Biochemist: The target is ribonuclease VapC from Chromatiaceae, with this sequence: MSAQRRGRQSYVSDISLIDANVILRYLLADHPELHLRSKTILDAVRTDGRRVLIPESVLAECVYVMQRIYQVPRAEIASKLAILLGFPGVTGEGLPILRQSLAIYADTNLSFVDTLIAAHAAARQQPVETFDKGLRRYLDLQLKSDV

The starting minibinder is: SISELFEEAMRLADNREDREIIKRVYKSLLRAYERGEPLSAATREGVKELLKIIRRIIARSPDPDEVYRIFIRIMRFIDELEQ

Backbone model:
């Protein structure tokens, strides 16, 4: 039997998804018991070879909750989440989009969803159809700076 | 419905004072919604007090995921009124 089957099974089975509550309890540390449990998970991702994937929707929920419920400043949200995305165990093909979205979020007044659209548009070199004046203005400025 | 979400928030609150704040904020938000008016400064201060109550409820909840779902929906309603 080829090593290909064993390798394929090993790669797929070793990655878990992670939800927003695990990330939020880790970063906000507002619930002592759940913070300790989330720290066990995320410390393993940081140092012990545990691998996780963070979907775009999960990151968007983290940003919304941190901004709207906890009133965390945008630059701090972007910084804390970018550090977490930098943990060695965080994986997935979408990781560059998530990093770029957070960078745009820190430097603009765009919603995080709009920063995801902008990041995808830049990566794909595709136009965006939008009625949002803020997003349109941002995109237009990006075309000018592409000199 | 939004009334059901605020009823759940009041049920989750720690004490009578917090429940009265939630009820007052609900009534002022509903009034702004029915009139199509922007939120008043007094209503915005009430929302800040509501956020403090929400964070306390989350901090003590044995099941924060359920609590989050309620409060995210409440905050999205408030966001729509601010647009």

Structural biologist: Every structure and binding outcome here is computed, and none is measured.

Biochemist: The first round is L51I/I78R. What do the old residues touch?

Structural biologist: The binder's L51, in helix 3, rests against target I69 and Q71, while its I78, in helix 4, grazes target R68. Predicted affinity is far lower than for the starting design, and no reliable pose emerges. An arginine beside target R68 may be repelled, but either replacement could be responsible.

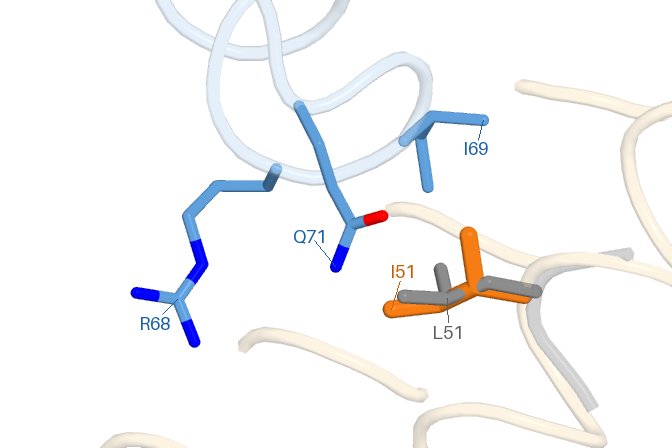
L51I near target R68, I69 and Q71, with the old side chain gray, the new one orange and target residues blue. Each close-up shows one of several predicted models, with close polar atoms joined by dashes; only those that persist from model to model count as bonds in the text.

Biochemist: What about R76M, on the same starting parent?

Structural biologist: R76, in binder helix 4, lies against target Y64 and shares a backbone hydrogen bond with it. The variant scores about level with the parent. Methionine only brushes Y64, and binder R55 stops packing against target I69, so the arginine's contacts seem dispensable. The parent stays.

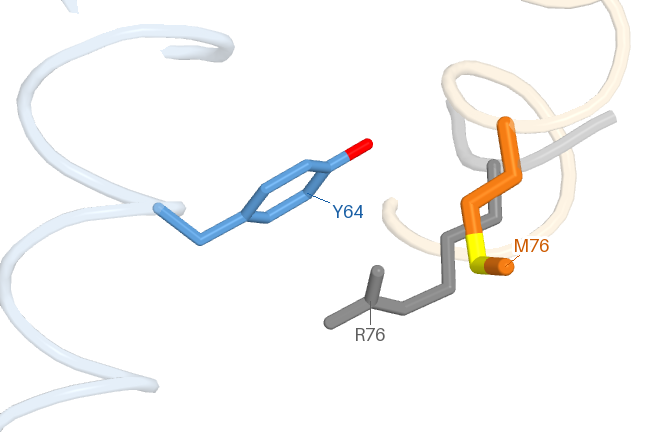
R76M beside target Y64.

Biochemist: And R55L/I78Y?

Structural biologist: The binder's R55, in helix 3, hydrogen-bonds to the backbone of target I69 and packs against I69 and Y70. I78 has only its glancing contact with target R68. This pair scores far below the parent, with no dependable pose. Leucine's side chain cannot donate a hydrogen bond, a plausible cost, though the bulky tyrosine may contribute.

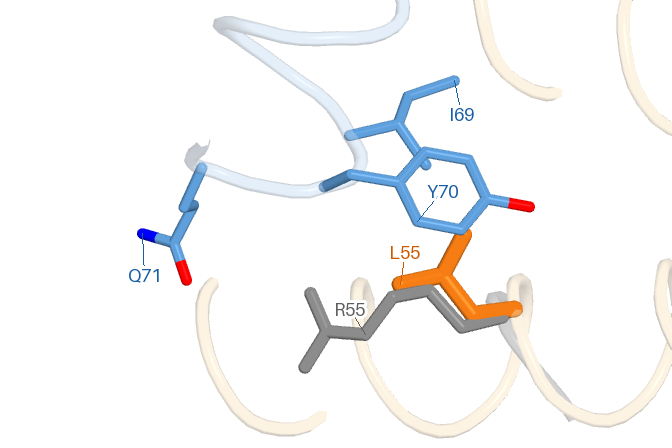
R55L modelled on the parent's pose, near target I69, Y70 and Q71.

Biochemist: Round four is R55E/I58R. Where is I58?

Structural biologist: One turn along binder helix 3 from R55, lightly touching target R25, D30, H31, I69 and Y70. Predicted affinity is again much lower, and the binder has no convincing placement. Glutamate is poorly suited to replace arginine as a hydrogen-bond donor, and the new arginine could repel target R25. The two effects cannot be separated.

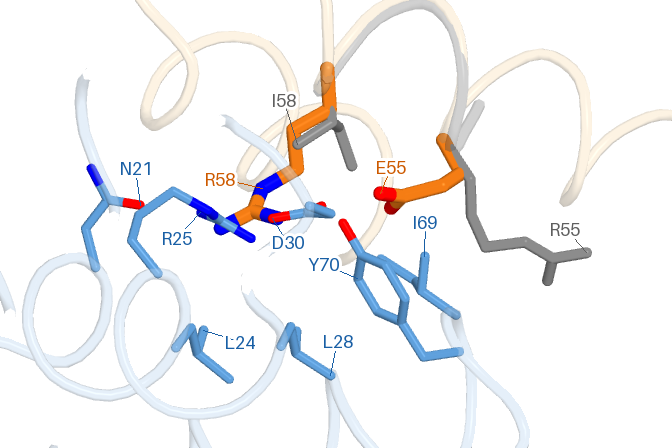
R55E/I58R modelled on the parent's pose, near target R25, D30, I69 and Y70.

Biochemist: What does I78W do by itself?

Structural biologist: It replaces the isoleucine at the fringe of target R68, and it scores below the parent. Tryptophan still only skims R68, while binder E82 loses its salt bridge to that arginine and binder R55 loses its packing on target I69. The large ring apparently disturbs the interface without adding to it.

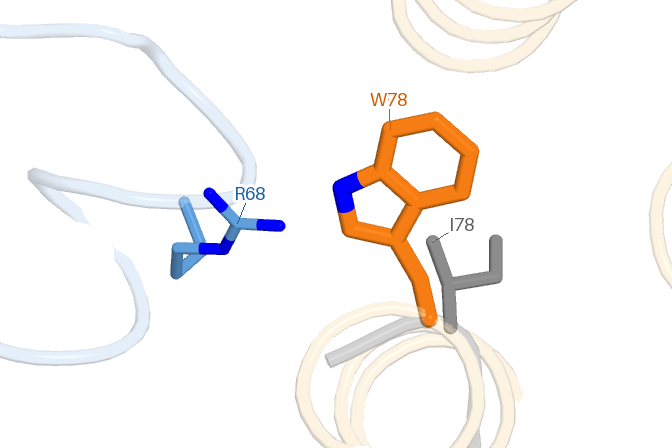
I78W beside target R68.

Biochemist: Next comes K48Q/P62K. Do those positions reach the target?

Structural biologist: Neither K48, in binder helix 3, nor P62, in the following loop, has a steady contact. Predicted affinity is higher, and this becomes the parent. Q48 hydrogen-bonds to target Q71, while K62 still makes no lasting contact. Two amides pair readily, which is an attractive explanation, but removing the proline could also matter by changing the loop.

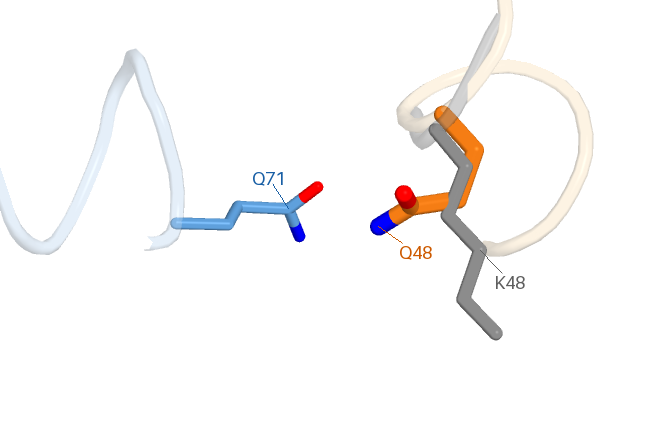
K48Q beside target Q71.

Biochemist: How does P64A fare on that parent?

Structural biologist: The binder's P64, at the start of helix 4, leans on target L34. Alanine scores above it and is carried forward. A64 only brushes target N21 and L34, but farther along the helix, binder M75 gains packing against target I69. Removing the rigid ring may let the helix settle more comfortably.

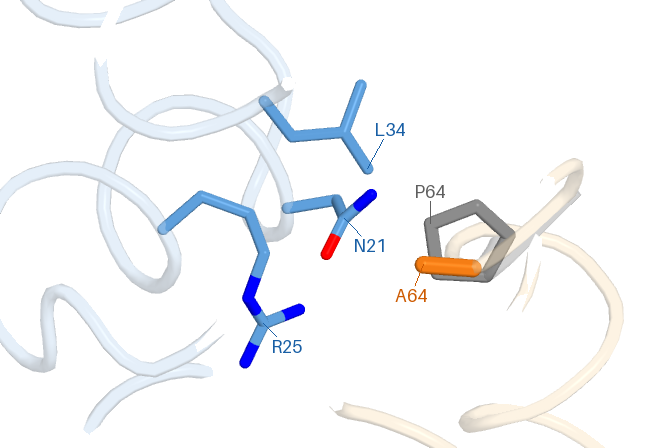
P64A near target N21, R25 and L34.

Biochemist: Then Y68L. What is the tyrosine doing?

Structural biologist: Binder Y68, in helix 4, packs against target N21, L24, E61 and V65, and hydrogen-bonds to E61. With leucine, predicted affinity is higher, giving a new parent. L68 keeps only the packing on V65, and binder D65 no longer packs against target N21, but binder A64 gains a backbone hydrogen bond to N21. I infer that a compact nonpolar side chain lets this end of the helix seat better, outweighing the lost contacts.

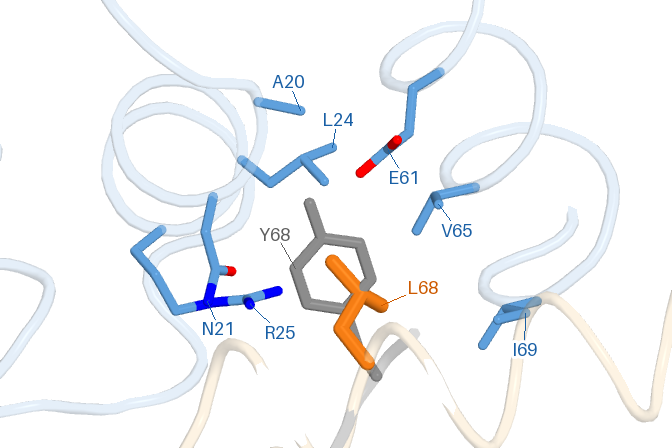
Y68L among target N21, L24, E61 and V65.

Biochemist: What happens with R55H?

Structural biologist: The binder's arginine still bonds to the backbone of target I69 and lies against I69 and Y70. Histidine scores below the parent. It preserves the hydrogen bond and the Y70 contact, but not the packing on I69. Binder M75 also loses its packing on target Y64, while binder D65 regains its own on target N21. Arginine's long, flexible chain probably contributes alongside its hydrogen bond.

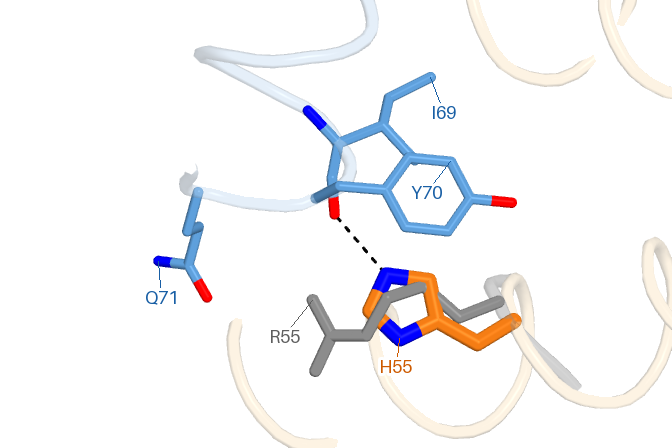
R55H near target I69, Y70 and Q71.

Biochemist: And S61T, in the binder's loop before helix 4?

Structural biologist: S61 has a backbone hydrogen bond with target H31. Predicted affinity is essentially unchanged, so the parent is retained. Threonine makes the same bond, as one might expect of a conservative replacement where the contact involves the main chain.

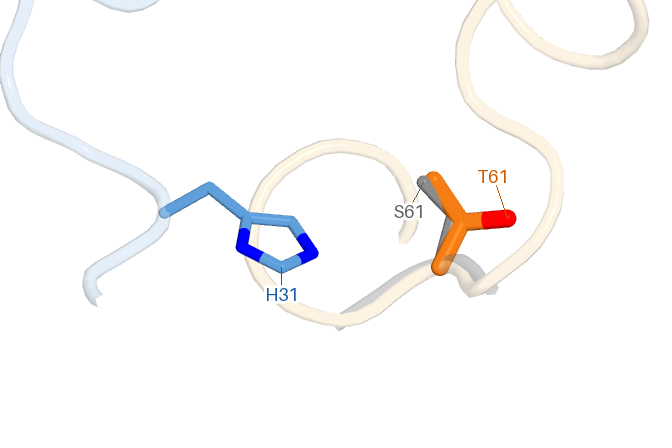
S61T beside target H31.

Biochemist: Round eleven is A64Y. How does it compare?

Structural biologist: The binder's A64 has that backbone hydrogen bond to target N21. The tyrosine variant scores far below the parent. Its ring packs against target N21 and R25, but the hydrogen bond is gone, and binder M75 comes away from target I69. With alanine ahead of both proline and tyrosine, this spot seems to suit a small residue that allows a close approach.

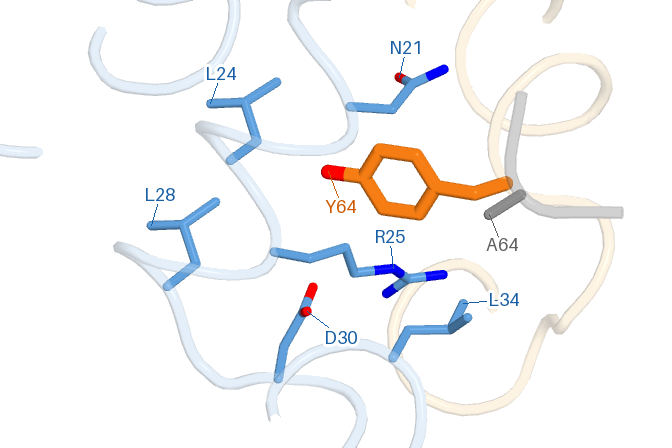
A64Y near target N21, R25 and L34.

Biochemist: What about L68T/I72R, both in binder helix 4?

Structural biologist: L68 sits on target V65, and I72 on target E61, Y64 and V65. Predicted affinity is far lower. T68 still meets V65, and R72 packs against E61 and Y64, but without a salt bridge to the glutamate. Binder A64 loses its bond to target N21 and binder M75 its packing on Y64, though binder D65 now packs against N21. Both replacements bring polar groups to a largely nonpolar patch, so either may be costly.

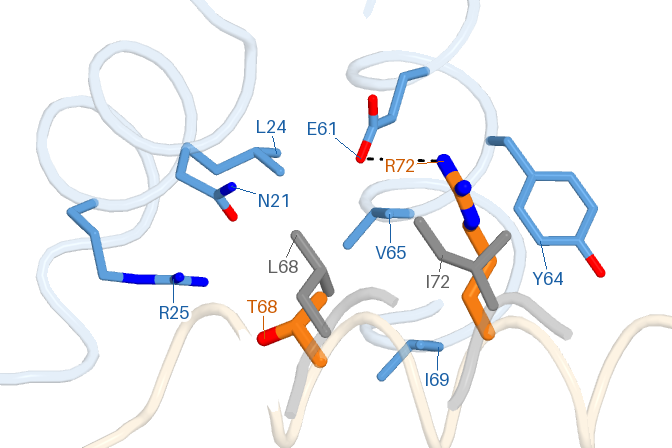
L68T/I72R near target E61, Y64 and V65.

Biochemist: How about I58M/D65F?

Structural biologist: Binder I58 makes only light contacts, including target R25 and D30. Binder D65, in helix 4, hydrogen-bonds to target N21 and sits near the like charge of target D19. The pair scores below the parent. M58 gains a backbone hydrogen bond with target R25, and binder R60 gains one with target H31, but F65 just grazes D19. Losing the aspartate's bond to N21 may outweigh any relief from repulsion, though the methionine could share the blame.

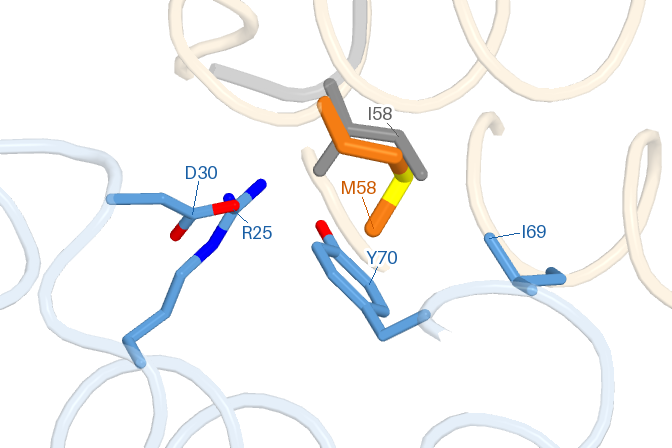
I58M near target R25, D30, I69 and Y70.

Biochemist: What do the predictions say for A59Y/I78V?

Structural biologist: A59, late in binder helix 3, skims target D30, H31 and P32, and binder I78 skims target R68. Predicted affinity is lower. Y59 packs against P32, and V78 remains marginal. Binder D65 picks up packing on target N21, but binder R55 loses packing on target I69, M75 loses it on Y64, and A64 loses its bond to N21. Perhaps the new ring nudges the binder out of place, but the valine's effect is not isolated.

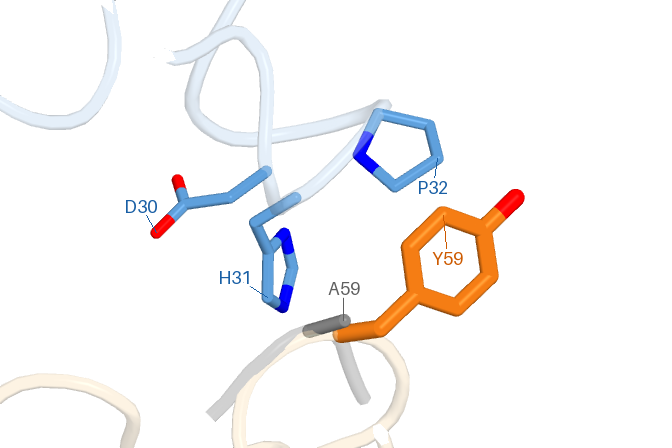
A59Y near target D30, H31 and P32.

Biochemist: Next is R55L/M75T. What does M75 contribute?

Structural biologist: From binder helix 4, it spans target Y64, R68 and I69, beside the spot where R55 grips I69 and Y70. The variant scores far below the parent. It adopts a different pose, with L55 against target A78, S79 and A103, and T75 just touching target S79 and I83. Removing both long side chains around I69 probably leaves too little to hold the original site.

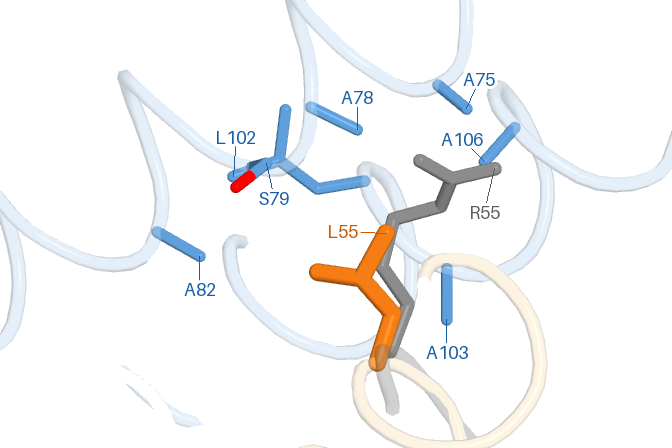
R55L with the parent overlaid on the variant's pose, near target A78, S79 and A103.

Biochemist: And L51V/L68F?

Structural biologist: Binder L51 contacts target I69 and Q71, and binder L68 contacts target V65. Predicted affinity is much lower. V51 keeps only I69, while F68 reaches target N21 and L24 as well as V65. Binder I54 gains packing on I69, and binder I58 and S61 form backbone hydrogen bonds with target R25, yet binder A64 loses its bond to N21. That bond was also absent with tyrosine at 68, suggesting that a ring interferes, although shortening L51 may hurt too.

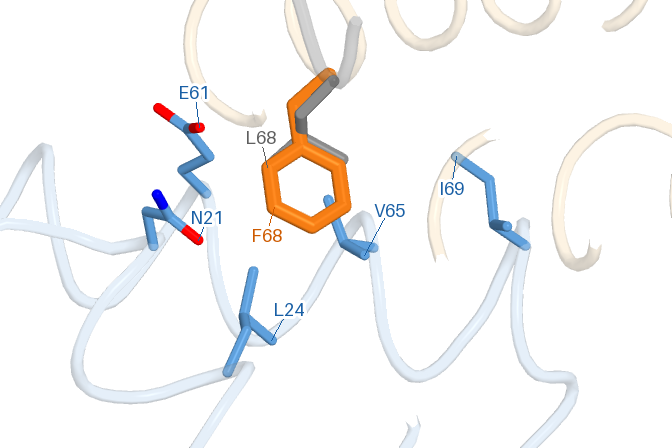
L68F among target N21, L24, E61, V65 and I69.

Biochemist: What does K23L do, over in binder helix 2?

Structural biologist: The lysine has no steady target contact. The variant scores about the same as the parent and is not kept. Leucine makes no steady contact either, consistent with a position away from the interface.

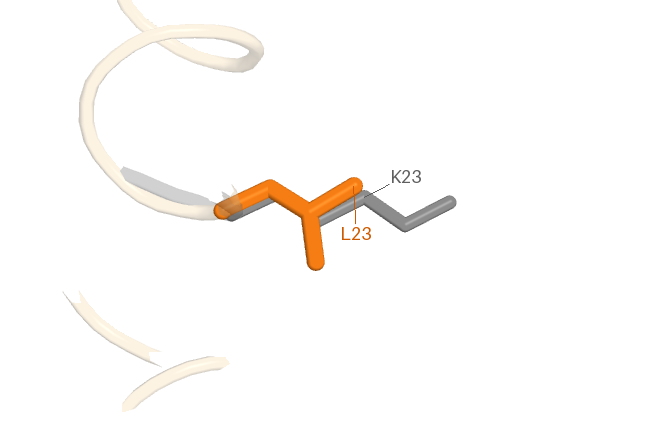
K23L, with no target residue close enough to be drawn.

Biochemist: And D65H alone?

Structural biologist: The binder's aspartate bonds to target N21 while lying close to target D19. Histidine scores below the parent. It hydrogen-bonds to D19 instead of N21, and binder A64 loses its bond to N21 too. As with the phenylalanine variant, keeping hold of N21 appears to matter more than removing the like charge.

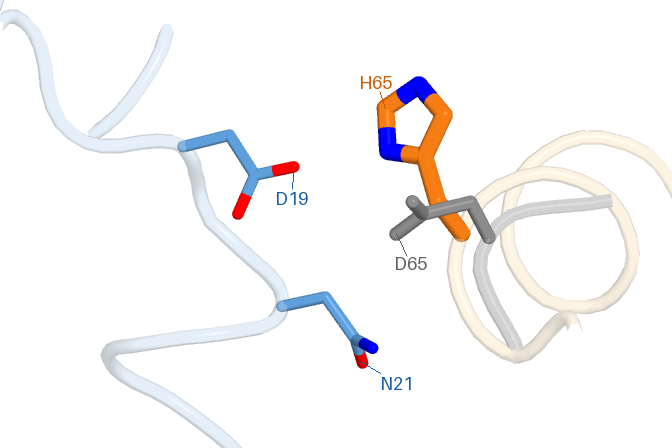
D65H beside target D19 and N21.

Biochemist: Which design is best overall?

Structural biologist: The one from round eight, carrying K48Q/P62K/P64A/Y68L. It scores far above the start and has a confidently predicted interface. Its sequence is: SISELFEEAMRLADNREDREIIKRVYKSLLRAYERGEPLSAATREGVQELLKIIRRIIARSKDADEVLRIFIRIMRFIDELEQ

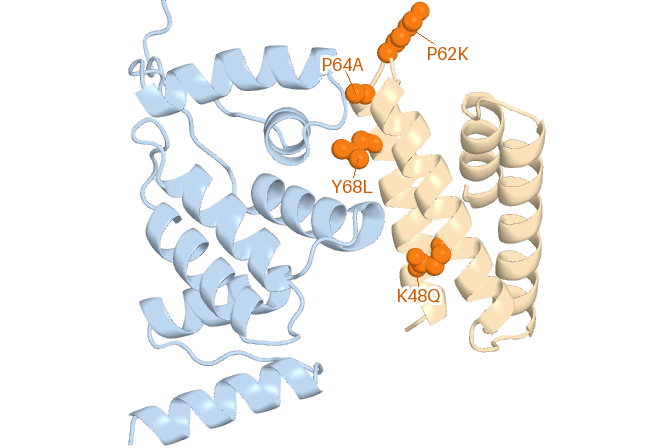
The final complex, with the target pale blue, the binder pale orange and side chains that differ from the start as orange spheres.

Biochemist: So what does this target want from a binder?

Structural biologist: The predictions favor nonpolar side chains over target Y64, V65 and I69: leucine at binder position 68, with I72, M75 and L51 retained, although those three were only replaced in pairs with other positions. They favor arginine at 55, long enough to pack on target I69 and Y70 while bonding to the backbone. Near target N21, they favor a small alanine at 64 and aspartate at 65.

Polar contacts complete the modelled interface. Binder Q48, which arrived together with K62, pairs with target Q71, and binder S61 bonds to target H31. Binder D79 and E82 form salt bridges with target R68, though neither was varied. Binder positions 23, 61 and 76 tolerate the replacements tried.

The predictions disfavor rings at binder positions 64, 65 and 68, tryptophan at 78, and the shorter residues tried at 55. Making the 68 and 72 pair polar also fares badly. Above all, they discourage adding bulk that gains a local contact while loosening the hold on target N21, Y64 or I69.